An arginine on one of the target's helices lies near a strand whose backbone is open to pairing with a partner. The target is an aldo/keto reductase from Paenibacillus, possibly a single domain of it, and the partner here is a 93-residue minibinder.

Target sequence: MYKIKTGEEFEGAIHEAIRAGYRHFDTAKIYGSEEALGREIQKSGIPREQLFITSKVWTTGFGYEATKRAFEQTCKKLKVAYLDMYLIHFAGPHYLEAWRAMEELYSEGKIKVIGVANFEIDHREHIRKLFIK

Starting binder: MSFKLVKERFIEIVKNIADSYTVEEEEDSLRIVFEKNGRSYVLELENVKLEDEPEPVVIAELIADNGGSVMFMAKQIGPHLKDILETMLDELQ

Modelled complex:
Amino acid sequence: MYKIKTGEEFEGAIHEAIRAGYRHFDTAKIYGSEEALGREIQKSGIPREQLFITSKVWTTGFGYEATKRAFEQTCKKLKVAYLDMYLIHFAGPHYLEAWRAMEELYSEGKIKVIGVANFEIDHREHIRKLFIK
Amino acid sequence: MSFKLVKERFIEIVKNIADSYTVEEEEDSLRIVFEKNGRSYVLELENVKLEDEPEPVVIAELIADNGGSVMFMAKQIGPHLKDILETMLDELQ
């Protein structure tokens, strides 16, 4: 991906990536990138099932309600109904409630692959037990 | 996609991107230790049959030599295995 300083530069880089045949997009953490990706994807006319789109929920999105809102905002900015992969970026104080929201979105088919990044072993064991139960 | 095929495809993907690798395979698990761009990774897969689910679930962990980790869970991950591994590796950068 081209390094972007403005929202207009995001669209140019994304446009060139689509033209080059890229179909896998991970949302950039840079302001405005999700909206730009959403616009370029929509303009491309590529069927949604041919795209693999990944995003992450950050610290301010921790907790059940905050995770649900973060997911909805990401989908709105991207103009998609579902994500292929969605990760909790690291454990916060409410990571179990955030995971409950993730499992719910997964069961509804709104996220195809759910996961966590930068969790400690104990956190990962708890998440596994909840999912397997 | 069968868990046997999932394992075979992950091994093939790692073979194509790694500088070196070692595979430990069981019926319901896979462990690949590999080197890429001067870093060591451990990829572990587990095939889990849930009582109330018609299809087994794959649980995967990727752990880097600096302690960074990504864990994910999914049922039908067949055509996207390369994309999933790329996301996991990128997250550990």
């Amino acid at each position: 991906m081209y390094k972007i300083k403005t929202g207009e530069e995001f669209e140019g880089a994304i446009h060139e990536a689509i033209r080059a045949g890229y179909r896998h997009f991970d949302t950039a953490k840079i302001y405005g990138s999700e909206e730009a990706l959403g616009r370029e994807i929509q303009k491309s006319g590529i069927p949604r099932e041919q795209l693999f789109i990944t995003s992450k929920v950050w610290t301010t999105g921790f907790g059940y309600e905050a995770t649900k809102r973060a997911f909805e905002q990401t989908c709105k900015k991207l103009k998609v109904a579902y994500l292929d992969m969605y990760l909790i970026h690291f454990a916060g104080p409410h990571y179990l409630e955030a995971w409950r929201a993730m499992e719910e979105l997964y069961s509804e088919g709104k996220i195809k692959v759910i996961g966590v990044a930068n969790f400690e072993i104990d956190h990962r064991e708890h998440i596994r037990k909840l999912f397997i139960k | 996609m069968s868990f046997k095929l999932v394992k075979e495809r992950f091994i093939e993907i790692v073979k194509n991107i790694a500088d070196s690798y070692t595979v430990e395979e069981e019926e319901d698990s896979l462990r690949i230790v590999f080197e890429k761009n001067g870093r060591s990774y451990v990829l572990e897969l587990e095939n889990v049959k849930l009582e109330d689910e018609p299809e087994p679930v794959v649980i995967a962990e990727l752990i880097a030599d600096n302690g960074g980790s990504v864990m994910f869970m999914a049922k039908q991950i067949g055509p996207h295995l390369k994309d999933i591994l790329e996301t996991m590796l990128d997250e550990l950068q």

That arginine is the target's R124. The binder lays its fifth strand along the target's strand around I114 to N118, while its second helix covers target H24, F52 and M85. Each candidate adds mutations to the template, the best binder so far. All structures and outcomes here are computed, with each interface judged from a model and nothing measured.

We begin with V70T, in the binder's fifth strand, where valine only grazes target L87, V116 and A117. My read on the prediction: probably a large loss in affinity. Threonine rests on target A117, and binder F72 loses contact with target M85. A hydroxyl with no partner across the interface may be costly, though that hardly explains so large a drop.

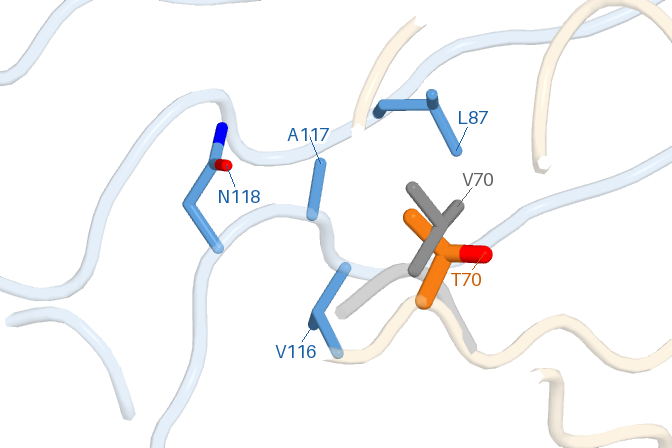
V70T near target L87, V116, A117 and N118, with the old side chain gray, the new one orange and target residues blue. Dashes in these pictures mark polar contacts in a single prediction; the text goes by what most predictions agree on, which may be fewer bonds.

F72I changes a ring on the same strand that lies against target M85 and V113. Our calculations indicate that it favors complex formation. Isoleucine meets target V113, I114 and G115, and binder E44 gains a salt bridge to target R124. A compact, β-branched side chain suits a strand and probably fits the flat surface at the target's glycine better. F72I enters the template.

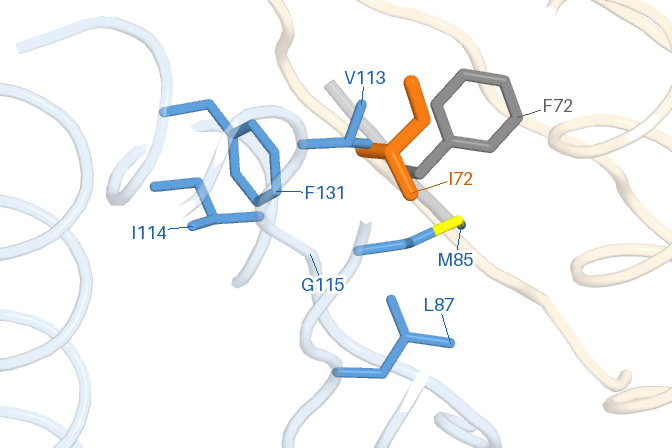
F72I with target M85, V113, I114 and G115.

E61D+I63L alters the fourth strand, where E61 forms a salt bridge with target R124 and I63 touches target I121. On the matter of this pair, predicted binding is essentially unaffected. Aspartate keeps the bridge despite its shorter reach, while leucine leaves I121 and only brushes R124. The template stays.

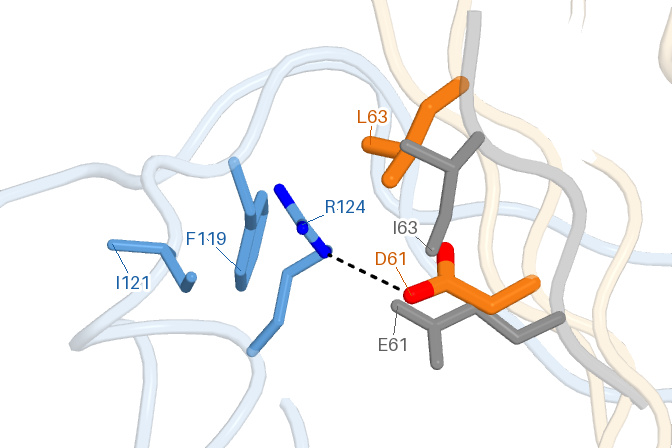
E61D+I63L with target F119, I121 and R124.

I72Y+E91A replaces the isoleucine on target V113 to G115 and a second-helix glutamate that bridges to target K56 and hydrogen-bonds to target H89. The computed binding call is a large loss. Tyrosine touches target M85 and V113, much as phenylalanine did, and alanine gives up both polar links. Either mutation could be responsible.

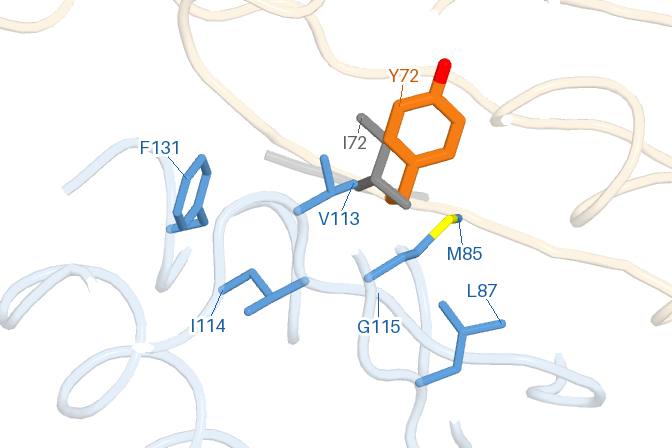
I72Y with target M85, V113, I114 and G115.

E91D shortens that same glutamate, which also leans on target K56, L87 and A117. Were the binder to take it on, the expected result would be no real change in binding. Aspartate retains only the K56 salt bridge, suggesting that the other contacts add little. The template keeps E91.

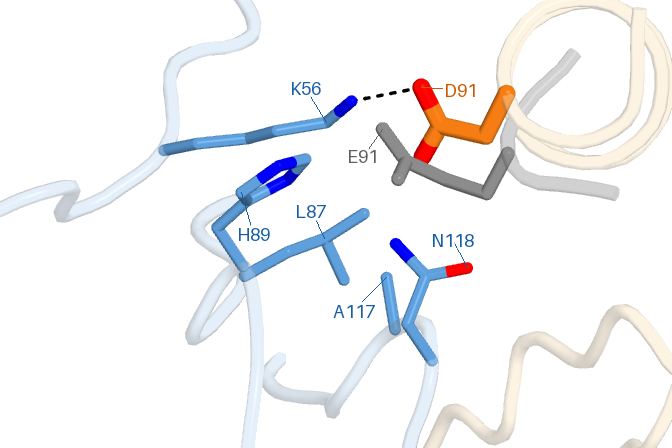
E91D with target K56, L87, H89 and A117.

V70T comes next on the template carrying I72, where valine sits against target A117. Predicted binding verdict: steady. Threonine keeps that contact and now hydrogen-bonds to the backbone of target N118, which may pay for placing a hydroxyl here. A mutation's effect can depend on its surroundings. V70 stays.

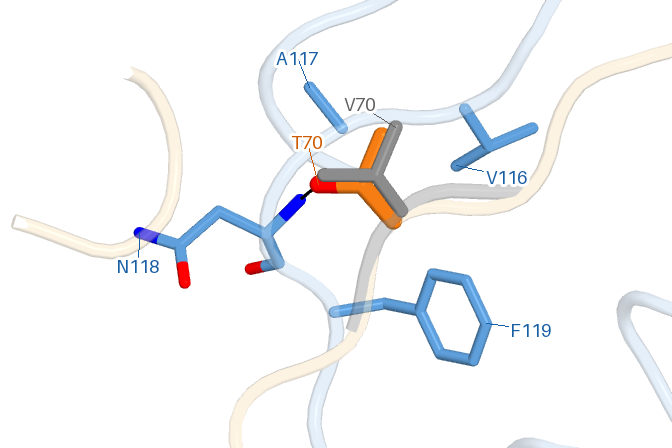
V70T with target V116, A117, N118 and F119.

D90F removes a second-helix aspartate that touches target M1, bridges to target K3 and lies near the like-charged target D26. My read on the model: probably no real difference in affinity. Phenylalanine lies against M1 and K3. Losing an attraction and a repulsion together may even out, and the template is unchanged.

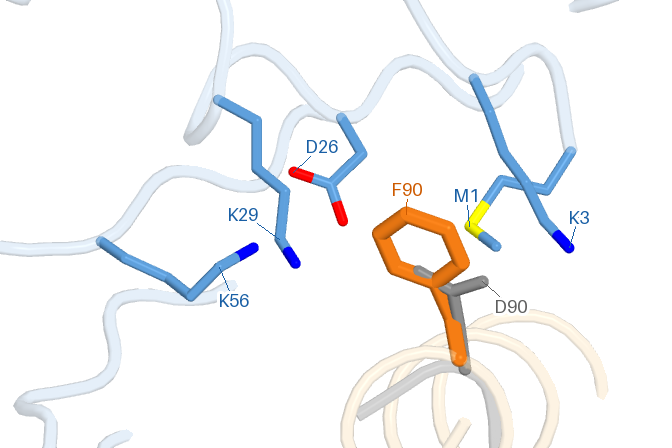
D90F with target M1, K3, D26 and K29.

G68R+S69A changes neighbors in the fifth strand. G68 scarcely reaches target F119, while S69 rests on it and pairs with the backbone of target N118 and F119. Our calculations indicate that the pair favors complex formation. Arginine adds a hydrogen bond to N118 and a salt bridge to target E120, and alanine preserves serine's contacts. The new charge pairing is a plausible cause, but neither mutation is tested alone. Both join the template.

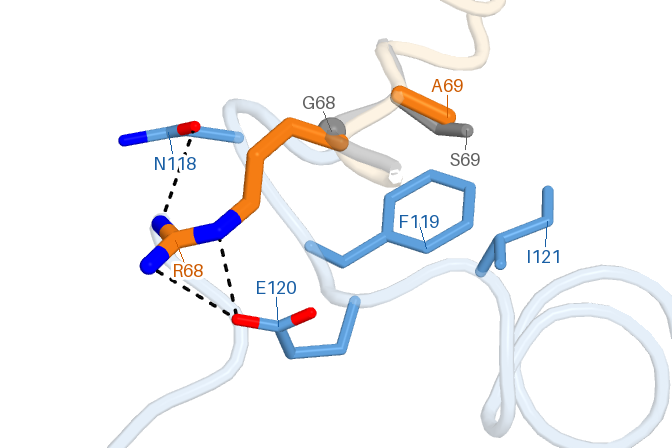
G68R+S69A with target N118, F119, E120 and I121.

I72R+K75R replaces the isoleucine on target V113 and G115 and a loop lysine that lies against target Y106, bonding to it through its own backbone. Here, predicted binding suffers badly. R75 keeps the lysine's contacts. R72 touches target L87 and V113 and bonds to the backbone of target V116, while binder R68 loses target E120. A charge on this nonpolar patch is the likelier culprit.

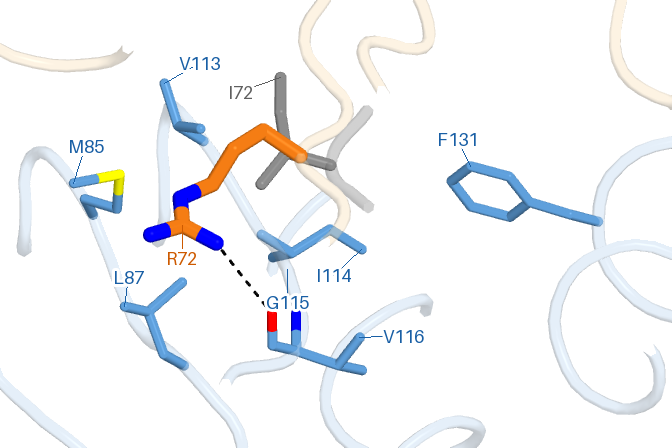
I72R with target L87, V113, G115 and V116.

V70T+D83E changes the valine on target A117 and a second-helix aspartate that contacts target F52 and hydrogen-bonds to target H24. The modelled binding call is no appreciable change. Threonine again finds the backbone of target N118, while glutamate touches H24 and F52 without the hydrogen bond. Neither is carried forward.

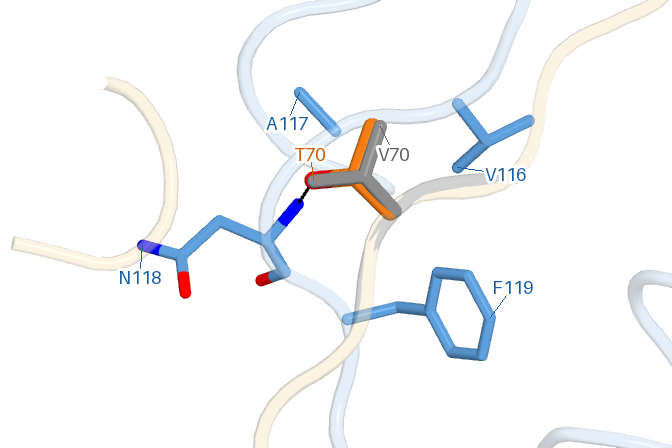
V70T with target V116, A117, N118 and F119.

K75R now comes alone, replacing the lysine against target Y106. Were the binder to adopt it, we would expect binding to stay about level. Arginine keeps the existing contacts and adds a bond to the Y106 backbone. K75 stays, and this result points to I72R as the source of the earlier pair's loss.

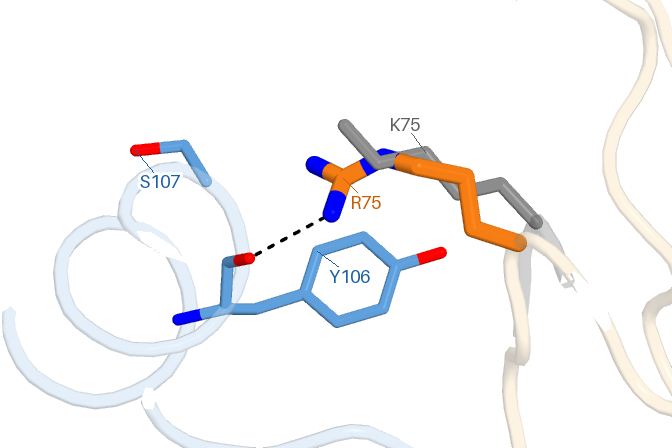
K75R with target Y106 and S107.

V70T+A74M changes the valine on target A117 and a fifth-strand alanine at the fringe of target Y106, K112 and V113. Computed binding verdict: steady. Threonine makes its bond to the target N118 backbone, and methionine engages no more than alanine did. Extra bulk apparently finds nothing to fill, and the template stands.

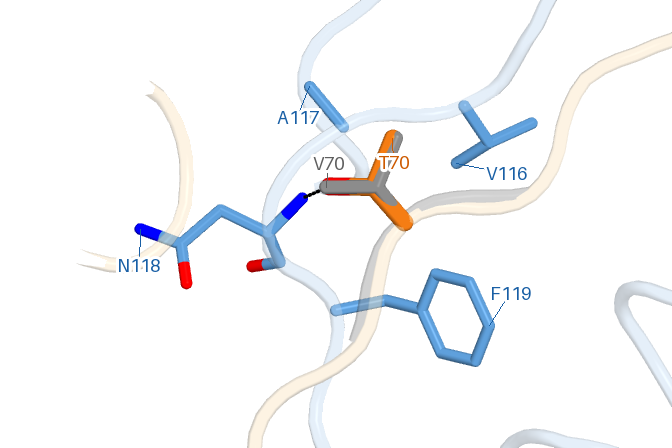
V70T beside the target strand from V116 to F119.

D90S removes the aspartate near target M1 and D26, which in this template bridges to both target K3 and K29. My read on the prediction: probably no real difference. Serine merely touches K3. As with phenylalanine, relief from D26 may offset the lost bridges, or exposed charge pairs may simply be worth little. D90 remains.

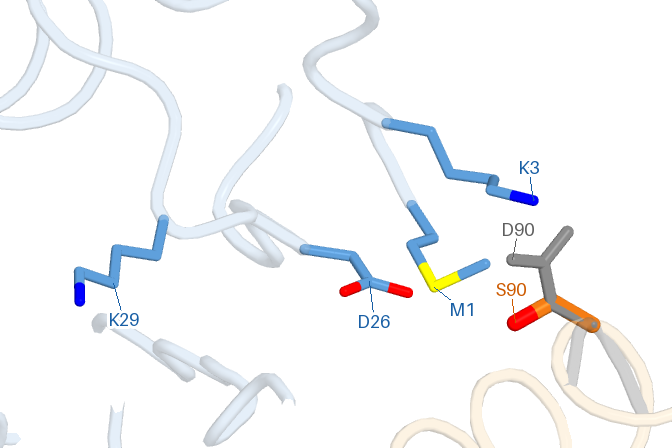
D90S with target M1, K3, D26 and K29.

D83E by itself lengthens the acid that touches target F52 and bonds to target H24. Our calculations indicate that it is neutral toward complex formation. Glutamate stays against both residues but drops the hydrogen bond, which therefore seems dispensable. The template keeps D83.

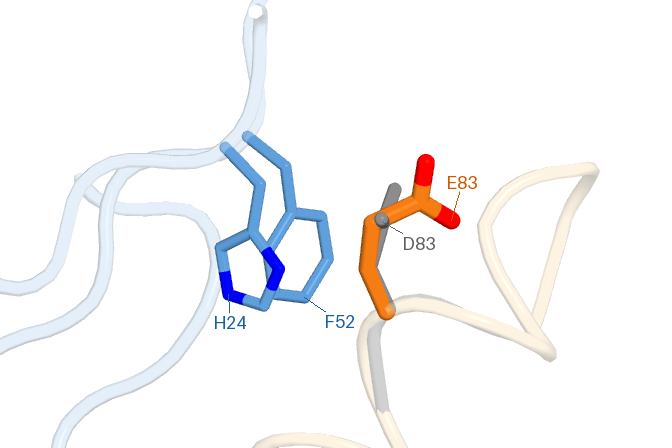
D83E with target H24 and F52.

E46D+A74M changes a third-strand glutamate bridged to target R128 and the alanine skimming target Y106, K112 and V113. For this pair, modelled binding is about the same. Aspartate holds the bridge, so either acid appears to reach, and methionine again stays peripheral. Neither is kept.

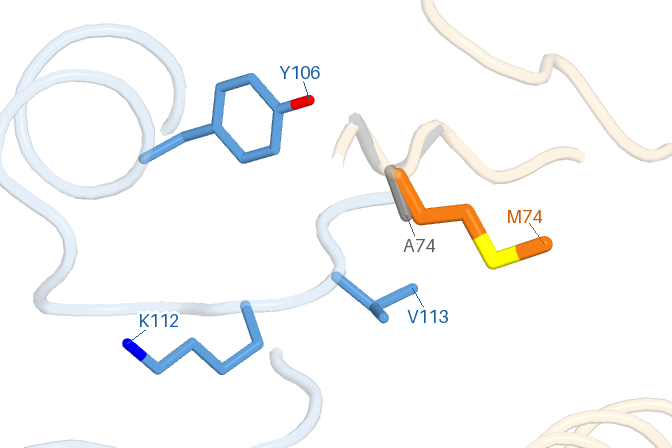
A74M with target Y106, K112 and V113.

E61Q+E91S neutralizes the glutamates that bridge to target R124 and K56, respectively. The predicted binding call is no real change. Glutamine hydrogen-bonds to R124, while serine makes only glancing contacts and removes a charge near target D26. The template stands. Tolerance of serine here hints that tyrosine drove the loss with I72Y+E91A, without proving it.

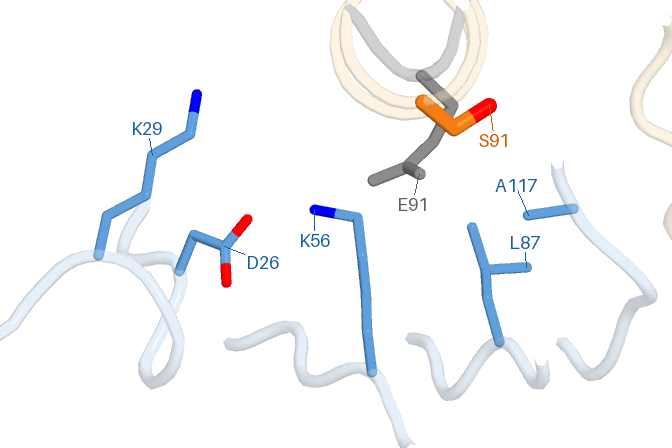
E91S with target D26, K56, L87 and A117.

G67K+A69T changes fifth-strand residues that pair backbone to backbone with the target: G67 with target I121, and A69 with target N118 and F119. Were the binder to take on both, the expected result would be a loss of binding. The pairing survives, but binder R68 no longer lies against target E120, nor binder M71 against target F119. Larger side chains may disturb the local fit, though the blame cannot be assigned to either.

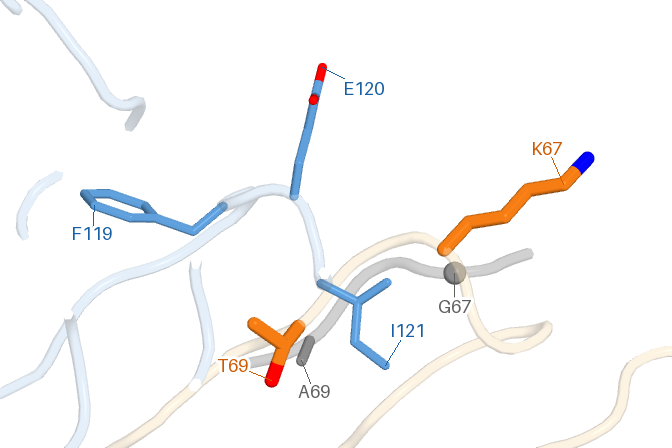
G67K+A69T with target F119, E120 and I121.

The best design overall carries G68R+S69A+F72I. It is predicted to bind better than the start, and its modelled interface is confident.

Final binder: MSFKLVKERFIEIVKNIADSYTVEEEEDSLRIVFEKNGRSYVLELENVKLEDEPEPVVIAELIADNGRAVMIMAKQIGPHLKDILETMLDELQ

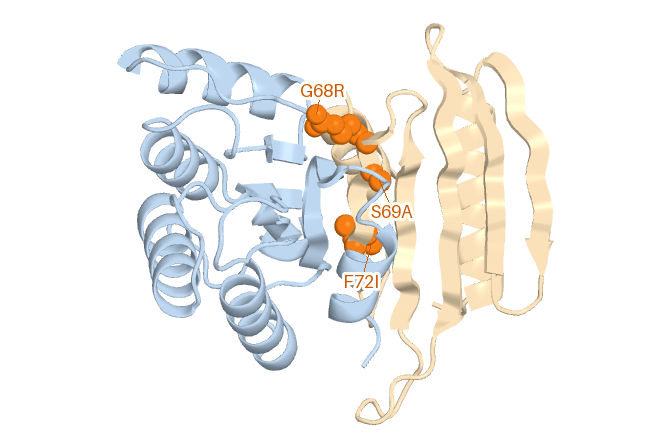
The whole final complex, with the target pale blue, the binder pale orange and side chains that differ from the start as orange spheres.

The predictions favor a binder whose strand, from position 67 to 73, pairs with the target's backbone between I114 and I121. Along it they favor compact, nonpolar isoleucine at 72, over target V113 and G115, and arginine at 68, facing target E120, together with alanine at 69. Binder M71 and M73 cover target F119, I127, F131 and Y106, though they were never varied. Valine is the safer choice at 70, since threonine is neutral at best.

Around that strand, binder acids at 44, 46 and 61 face target R124 and R128, and the second helix covers target H24, F52 and M85. Positions 46, 61, 74, 75, 83, 90 and 91 tolerate certain substitutions, but none brings a predicted gain. The models argue against an aromatic ring or a positive charge at 72, and against enlarging 67 and 69 together.